# Mutating a helical minibinder against a DUF1203 protein

An arginine on a target loop stood out in this site, met by glutamates from the binder and, unusually, by another arginine. The target was a DUF1203 domain-containing protein from Pseudomonadota, and the binder was a 63-residue minibinder. All structures here were modelled, so every effect on binding is a prediction rather than a measurement.

Target sequence: MTYRINGLAPDPFLKFYGLSDAALAESGVIRYEVETCPGFPDRIGMKDIAPGENALLLNYEHLPVSSPYRSCHAIFVQEGADRAYDRVGVVPEVMTRRAIALRGVDERGFIVDADIAQGNEIEPLIHRLFENSAVDYIHAHHAHNAKHGCFSGLIERV

Starting binder: GPEEEEEYDAIEKALEKVHYALQIAWAELYAKGADDDEELDRLDDMIFIIEQALQSFRMRRLQ

Folding the sequences together gives this model.
């Protein structure tokens, strides 16, 4: 069995590119000029944003389901990103550098399985979660600690 | 009914506003290059509590 990892499509974010800080604030979006790398993982291209580039902080409904697990997270996207990461059988560097929590989501939108690993060790964990027939897809999160982490990307069987 | 749904929607939206505000605070501290793990950890704890509150509230709405 093989897996695919996807970043977010850029389409919902295009309207923010190039706006003034004041215009961005009207939509609850905040621009940061990145000063350190690695530090700001882009959710579209799944690359750490380079120093001197802009990161947009925005509220994104990463799990838009009717179950109690419906969720929004504040995420960073690179201003100007225009192509989503999409690779089969490859873990992106933004994940391999970090602790990653995986959450198995079923067809109803319930989180039915979960585990955490260092990002360079998540492939066996992906396979284990997908052995659970209830798991429809996996959401990866950048783990801040054992309890909490922000949405990182989608993982699917292929 | 419709009136009850509007009240539950308002409560859920208020919790969602708190959830995002805490995440903004986390991101602002993080972006300043703060290495104070205690403050970032405290914000992470608050965010976790709000996420649990949202999930619990939504679970009760299903009943």
């Amino acid at each position: 069995m093989t897996y695919r990892i996807n970043g977010l499509a850029p389409d919902p974010f295009l309207k923010f590119y190039g706006l003034s800080d004041a215009a961005l604030a009207e939509s609850g979006v905040i621009r940061y000029e990145v000063e350190t790398c690695p530090g700001f993982p882009d959710r579209i291209g799944m690359k750490d944003i380079a120093p001197g580039e802009n990161a947009l902080l925005l509220n994104y409904e990463h799990l838009p389901v009717s179950s109690p697990y419906r969720s929004c997270h504040a995420i960073f996207v690179q201003e100007g990103a225009d192509r989503a990461y999409d690779r089969v059988g490859v873990v992106p560097e933004v994940m391999t550098r970090r602790a990653i929590a995986l959450r198995g989501v079923d067809e109803r939108g319930f989180i039915v399985d979960a585990d955490i690993a260092q990002g360079n060790e998540i492939e066996p964990l992906i396979h284990r979660l997908f052995e659970n027939s209830a798991v429809d897809y996996i959401h990866a999160h950048h783990a801040h600690n054992a309890k909490h982490g922000c949405f990182s990307g989608l993982i699917e069987r292929v | 009914g419709p009136e009850e749904e509007e009240e539950y929607d308002a409560i859920e939206k208020a919790l969602e506003k708190v959830h995002y505000a805490l995440q903004i605070a986390w991101a602002e501290l993080y972006a300043k290059g703060a290495d104070d793990d205690e403050e970032l950890d405290r914000l992470d704890d608050m965010i976790f509590i709000i996420e649990q509150a949202l999930q619990s509230f939504r679970m009760r709405r299903l009943q």

That arginine, target R70, formed salt bridges with binder E12 and E16 and lay close to binder R58. Farther along helix 1, binder Y20, Q23, I24 and A27 covered a strand surface that included target I30, L57 and A74. Helix 2 ran from target H144 and H148, past H73, to the loop around target P68.

Each trial was built on the best design so far, called the parent, and compared with it. Residues below belong to the binder unless marked as the target's.

## Trial 1: A27Y

A27Y probably improved binding, according to the prediction. On helix 1, alanine had reached only target L57, whereas tyrosine also lay against target A74 and F76. The ring likely covered hydrophobic strand surface that a methyl group could not, outweighing the lost contact between A31 and target F40. This variant became the parent.

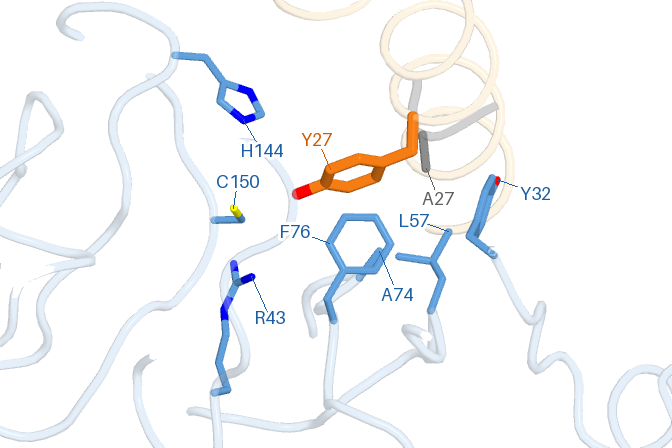
A27Y beside target L57, A74 and F76, with the old side chain in gray, the new one in orange and target residues in blue. Throughout, dashed lines are the polar contacts of just the one model drawn; the text counts only contacts that most of the models share.

## Trial 2: E51F

The binder with E51F was predicted to be a far weaker hit than the parent. From helix 2, glutamate had hydrogen-bonded to target H73 and H148, but phenylalanine only grazed target S71 and R103. Contacts made by Q23, Y27 and Y30 were also lost. The histidines apparently needed a polar partner that a phenyl ring could not supply, and E51 stayed.

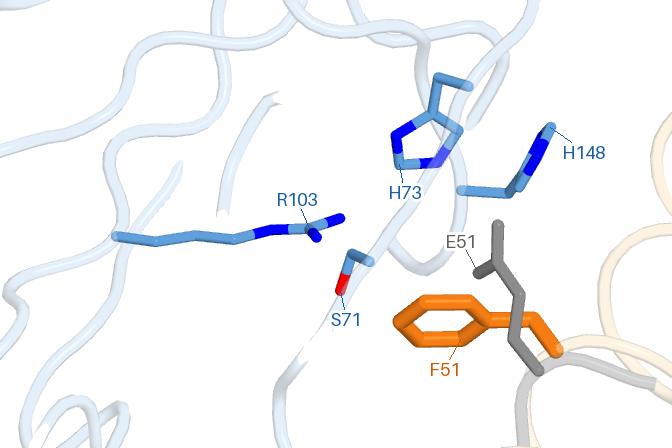
E51F with target S71, H73, R103 and H148.

## Trial 3: I24V

The I24V variant was expected to keep the parent's affinity. Valine rested against target I30 as isoleucine had, suggesting that the smaller branched side chain sufficed at this helix 1 position. Elsewhere, D45 gained a salt bridge to target K147 and Y20 lost its hydrogen bond to the backbone of target N59. The mutation was not carried forward.

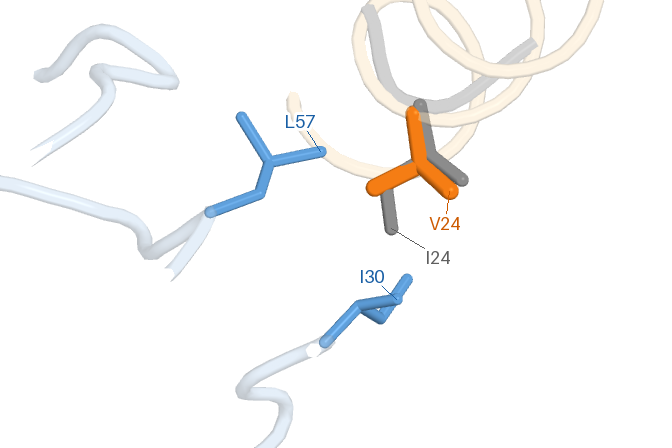
I24V next to target I30 and L57.

## Trial 4: E16L/Y20R/L62F

Against this target, the E16L/Y20R/L62F variant was modelled as a far worse binder than the parent. L16 gave up the salt bridge to target R70. R20 still bonded to the backbone of target G28 but lost tyrosine's packing against target L58, N59 and A74. F62 added target S67 and F110 to leucine's contact with target P68. The helix 1 losses seemed the likelier cause, though neither was isolated. The parent was retained.

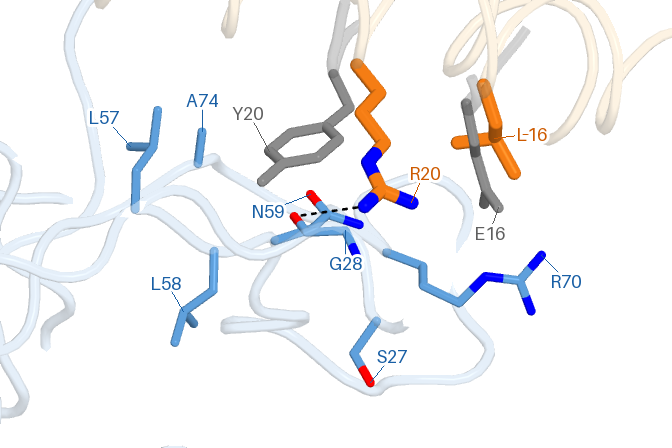
Y20R and E16L with target G28, L58, N59, R70 and A74.

## Trial 5: E12Y/Y20K/I47Y

E12Y/Y20K/I47Y was predicted to impair binding severely. The variant could not be placed reliably on the target, so its contacts were unknown. The mutations had removed the charge pairing E12 with target R70, taken the Y20 ring off the target strands, and enlarged the side chain beside target H148. Any of these could have contributed, and none was kept.

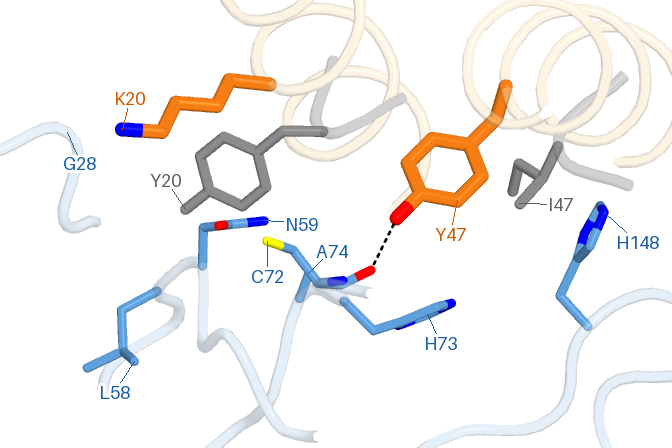
Y20K and I47Y with target L58, N59, A74 and H148.

## Trial 6: Q23H/E28N/Q55I

The binder with Q23H/E28N/Q55I was computed to be a weaker hit than the parent. H23 still touched target A74 but lost glutamine's hydrogen bond to that backbone and its contact with target H73. N28 retained a hydrogen bond to target Y32 without glutamate's packing, while I55 met target Y69 as glutamine had. A rigid imidazole may have been unable to reach the backbone as glutamine did, but the mutations were not separated. The parent stood.

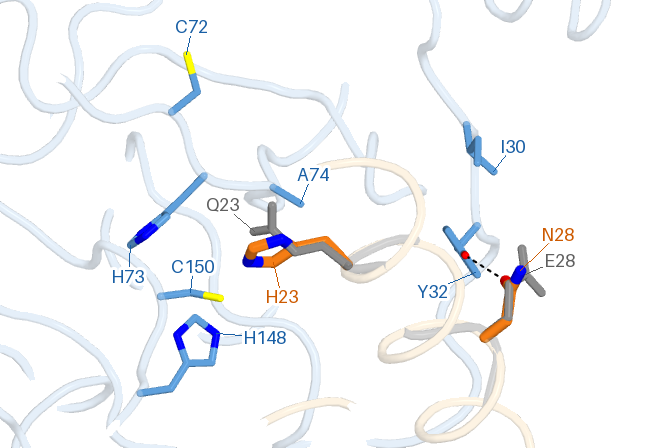
Q23H and E28N near target Y32, H73 and A74.

## Trial 7: E12D/I24Q/F48M

The E12D/I24Q/F48M variant was expected to lose much of its affinity. The binder shifted on the target, and positions 12 and 16 both lost their salt bridges to target R70, leaving D12 brushing target I30 and Y32. Q24 and M48 found no lasting partners, whereas their predecessors had met target I30 and K147, respectively. A shorter acid and a polar group at a hydrophobic contact were both plausible causes. The variant was dropped.

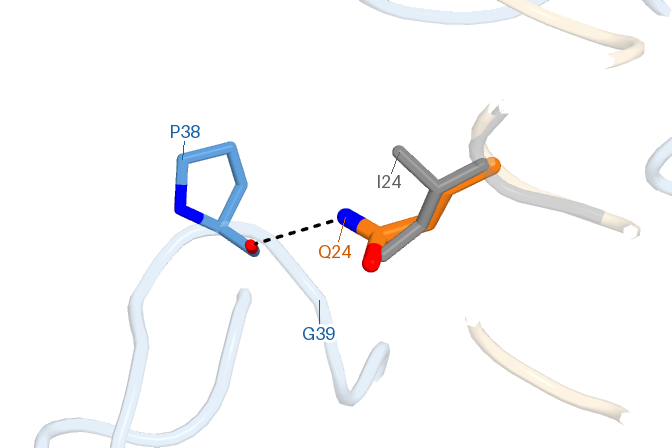
I24Q near target P38 and G39, with the old binder superimposed on the new pose.

## Trial 8: M59F

M59F probably made no difference to predicted binding. Near the end of helix 2, methionine had touched target P68, and phenylalanine extended this to target Y69 and F110. A ring suits such neighbours chemically, so the contacts did not explain the lack of gain. M59 stayed.

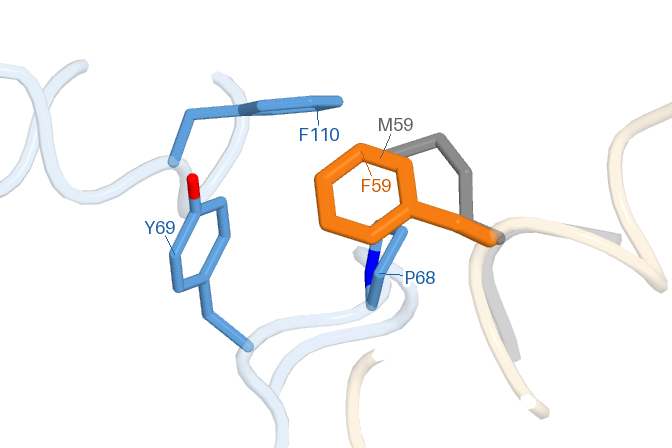
M59F beside target P68, Y69 and F110.

## Trial 9: I47L/E51D/R58M

The binder with I47L/E51D/R58M was a far weaker predicted hit than the parent. No trustworthy arrangement of the complex emerged. In the parent, I47 had leaned on target H148, E51 had bonded to target H73 and H148, and R58 had lain along target P68 and R70, bonding to the latter's backbone. Aspartate may have been too short, and methionine's side chain could not donate that bond, but their shares were unresolved. The parent remained.

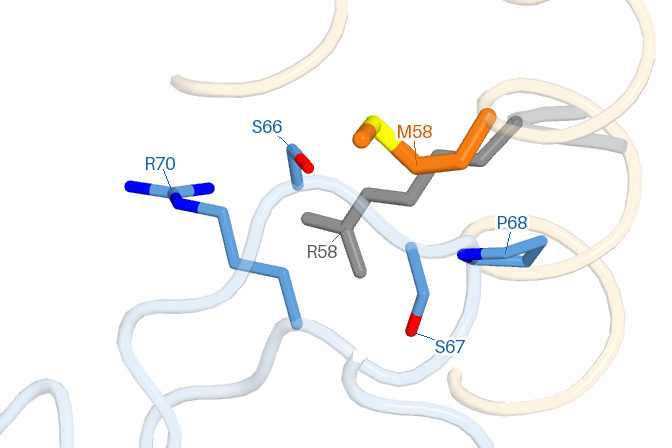
R58M with target S66, S67, P68 and R70.

## Trial 10: W26Y/D44S/F48V

Toward the target, the W26Y/D44S/F48V variant was predicted to be a better binder than the parent. Y26 kept tryptophan's contact with target H144 and added target H148. S44 hydrogen-bonded to target N145 and H148, where aspartate had bonded to target H144. V48 kept phenylalanine's contact with target K147 and also reached target H148.

Nearby, Y27 gained packing and a hydrogen bond with target H144, while E51 lost its bond to target H148. Smaller side chains may have let this histidine-bearing segment settle against both helices, although the credit belonged to the set. All three mutations joined A27Y in the new parent.

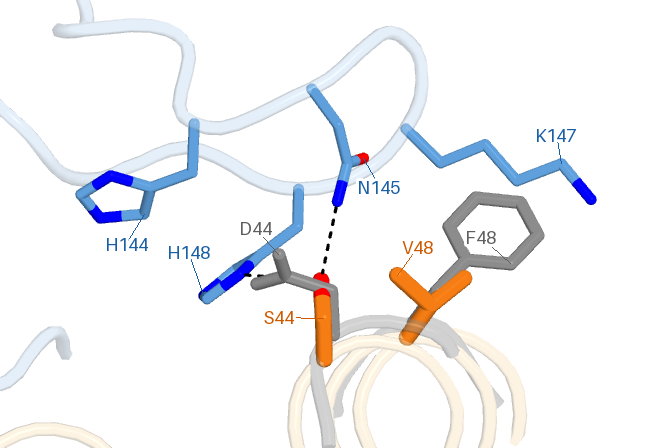
D44S and F48V with target H144, N145, K147 and H148.

## Trial 11: Y20Q/Y30A/I47Y

The Y20Q/Y30A/I47Y variant was expected to lose affinity heavily. Q20 retained only packing against target N59, and A30 lost tyrosine's hold on target G39 and F40, including a backbone hydrogen bond. Y47 stayed against target H148 and added a hydrogen bond to target H73. Stripping aromatic rings from helix 1 plausibly outweighed that addition, though Y47 itself could not be cleared. The parent was kept.

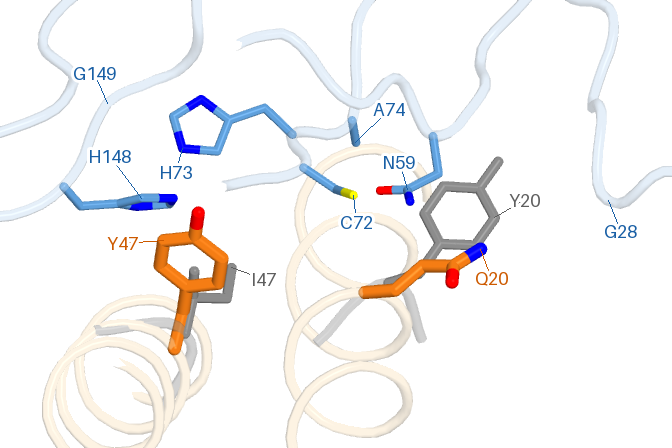
Y20Q and I47Y with target G28, N59, H73 and H148.

## Trial 12: Y20W/Q23E/M59W

For this target, the Y20W/Q23E/M59W variant was computed to be about as good a binder as the parent. W20 lost tyrosine's backbone hydrogen bonds but still covered target L58, N59 and A74, hinting that the ring mattered more than the hydroxyl. E23 left target H73 but preserved the bond to the backbone of target A74. W59 reached beyond target P68 to Y69 and F110. None was adopted.

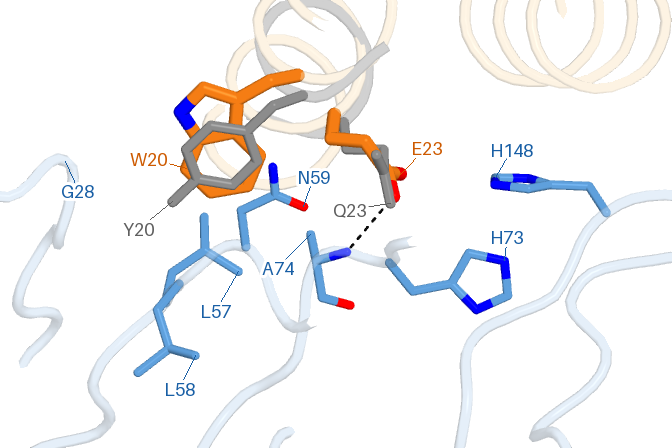
Y20W and Q23E with target L58, N59, H73 and A74.

## Trial 13: G1S/Q23E/L62M

G1S/Q23E/L62M probably left binding unchanged, as modelled. Neither glycine nor serine at the N terminus engaged the target steadily. E23 reproduced glutamine's contacts with target H73 and A74, backbone bond included, and M62 lay against target S67 and P68 like leucine. Similar side-chain sizes seemed to preserve the fit, and the parent stayed.

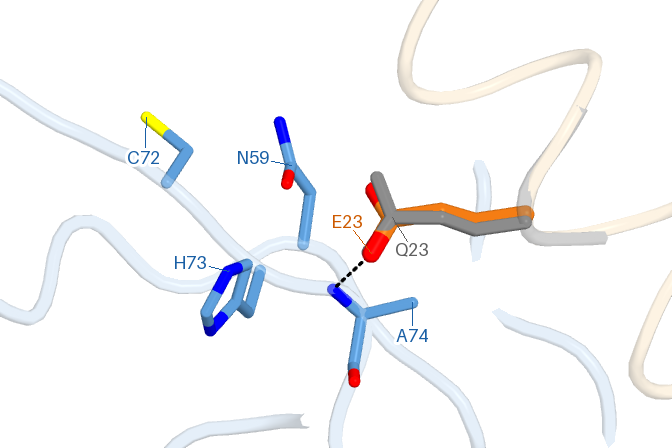
Q23E near target N59, C72, H73 and A74.

## Trial 14: L15M/Y20W/L62M

The binder with L15M/Y20W/L62M was predicted to be a hit comparable to the parent. Position 15 had no stable target contact before or after. W20 again lacked the backbone bonds but spread across target L57, L58, N59 and A74, and M62 added target S66. Y26 lost touch with target H144. An aromatic replacement at position 20 again appeared tolerable, but the set was not kept.

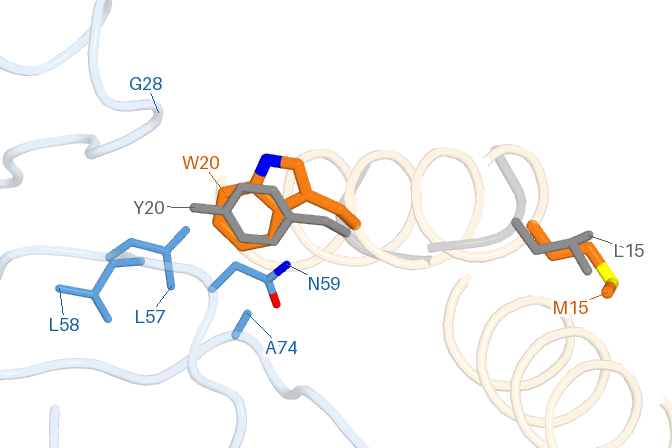
Y20W and L15M with target G28, L57, L58, N59 and A74.

## Trial 15: M59W

The M59W variant was expected to hold the parent's affinity. Tryptophan kept methionine's contact with target P68 and added target F110, while E28 lost its hydrogen bond and packing with target Y32. As with phenylalanine, extra aromatic surface here brought no apparent net benefit. M59 was retained.

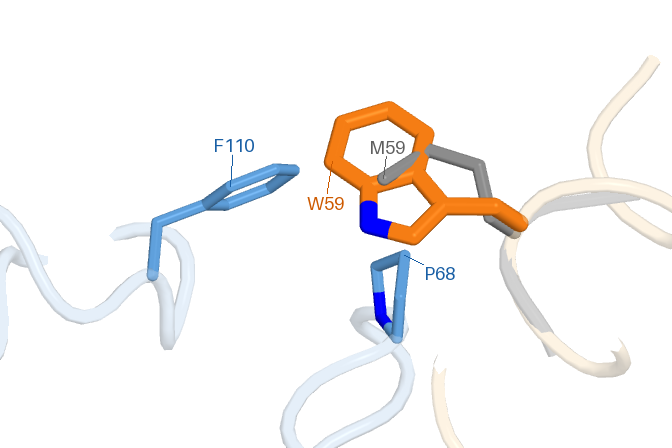
M59W beside target P68 and F110.

## Trial 16: L62I

Against the target, the L62I variant was modelled to bind about as well as the parent. Isoleucine kept leucine's contact with target P68 but not target S67, and A31 parted from target F40. Those contacts seemed to carry little weight, and the parent was unchanged.

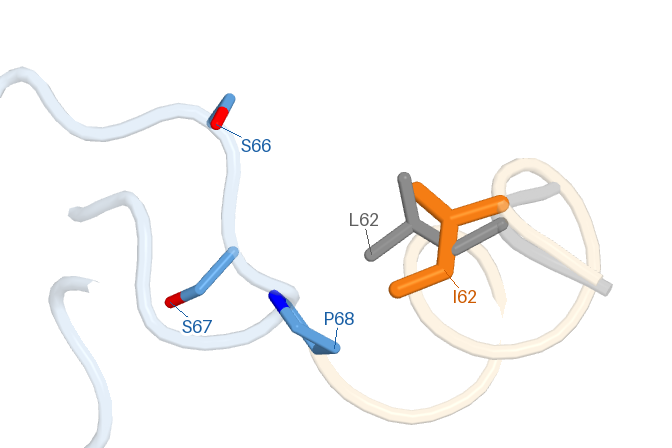
L62I with target S66, S67 and P68.

## Trial 17: L62M

L62M probably had no effect on computed binding. Methionine touched target S66 as well as leucine's partners, target S67 and P68. Sitting at the tip of helix 2, this position may have been too peripheral for the extra reach to matter. L62 stayed.

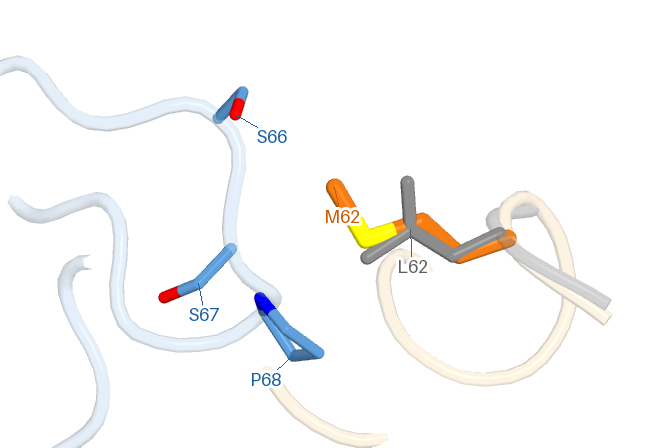
L62M alongside target S66, S67 and P68.

## Trial 18: Q55L

The binder with Q55L was a predicted hit on a par with the parent. Leucine lay against target P68 and Y69 just as glutamine had, suggesting that this helix 2 contact did not need an amide. M59 gained target Y69, and A31 lost target F40. The mutation was not adopted.

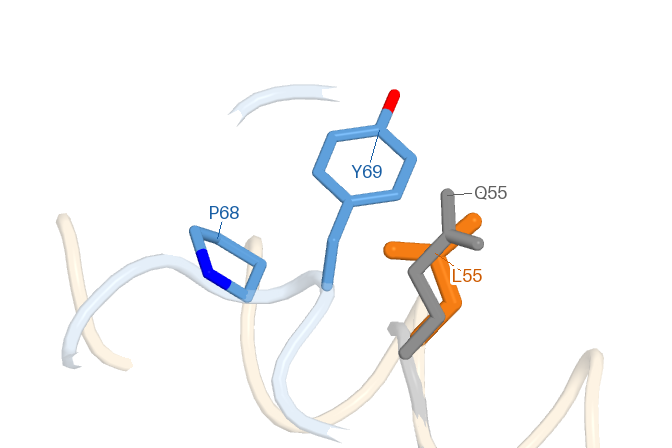
Q55L next to target P68 and Y69.

## The best design and what the target wants

The best design was W26Y/A27Y/D44S/F48V, from trials 1 and 10. It was predicted to bind better than the starting binder, and its interface was modelled with confidence.

Final binder: GPEEEEEYDAIEKALEKVHYALQIAYYELYAKGADDDEELDRLSDMIVIIEQALQSFRMRRLQ

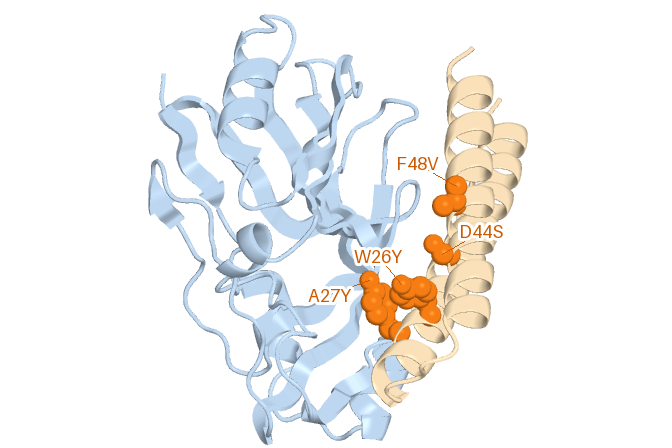
The whole final complex, with the target in pale blue, the binder in pale orange and the side chains changed from the start as orange spheres.

On helix 1, the predictions favored aromatic rings over the target strands. Tyrosine at position 27, against target L57, A74 and F76, was the only gain traced to a single mutation. Position 20 accepted tyrosine or tryptophan, and position 23 accepted glutamine or glutamate bonded to the backbone of target A74. Isoleucine or valine suited position 24.

Around target H144 to H148, the predictions favored the smaller Y26, S44 and V48 as a group, with E51 bonded to target H73. They also supported keeping E12, E16 and R58 around target R70, Y30 against target G39 and F40, and I47 against target H148, although these were changed only in combinations.

The changes to avoid were phenylalanine at position 51 and, on the evidence of combined mutations, nonaromatic polar residues at position 20 or loss of the salt bridges to target R70. Positions 55, 59 and 62 tolerated several hydrophobic side chains, but added contact there brought no predicted gain in affinity.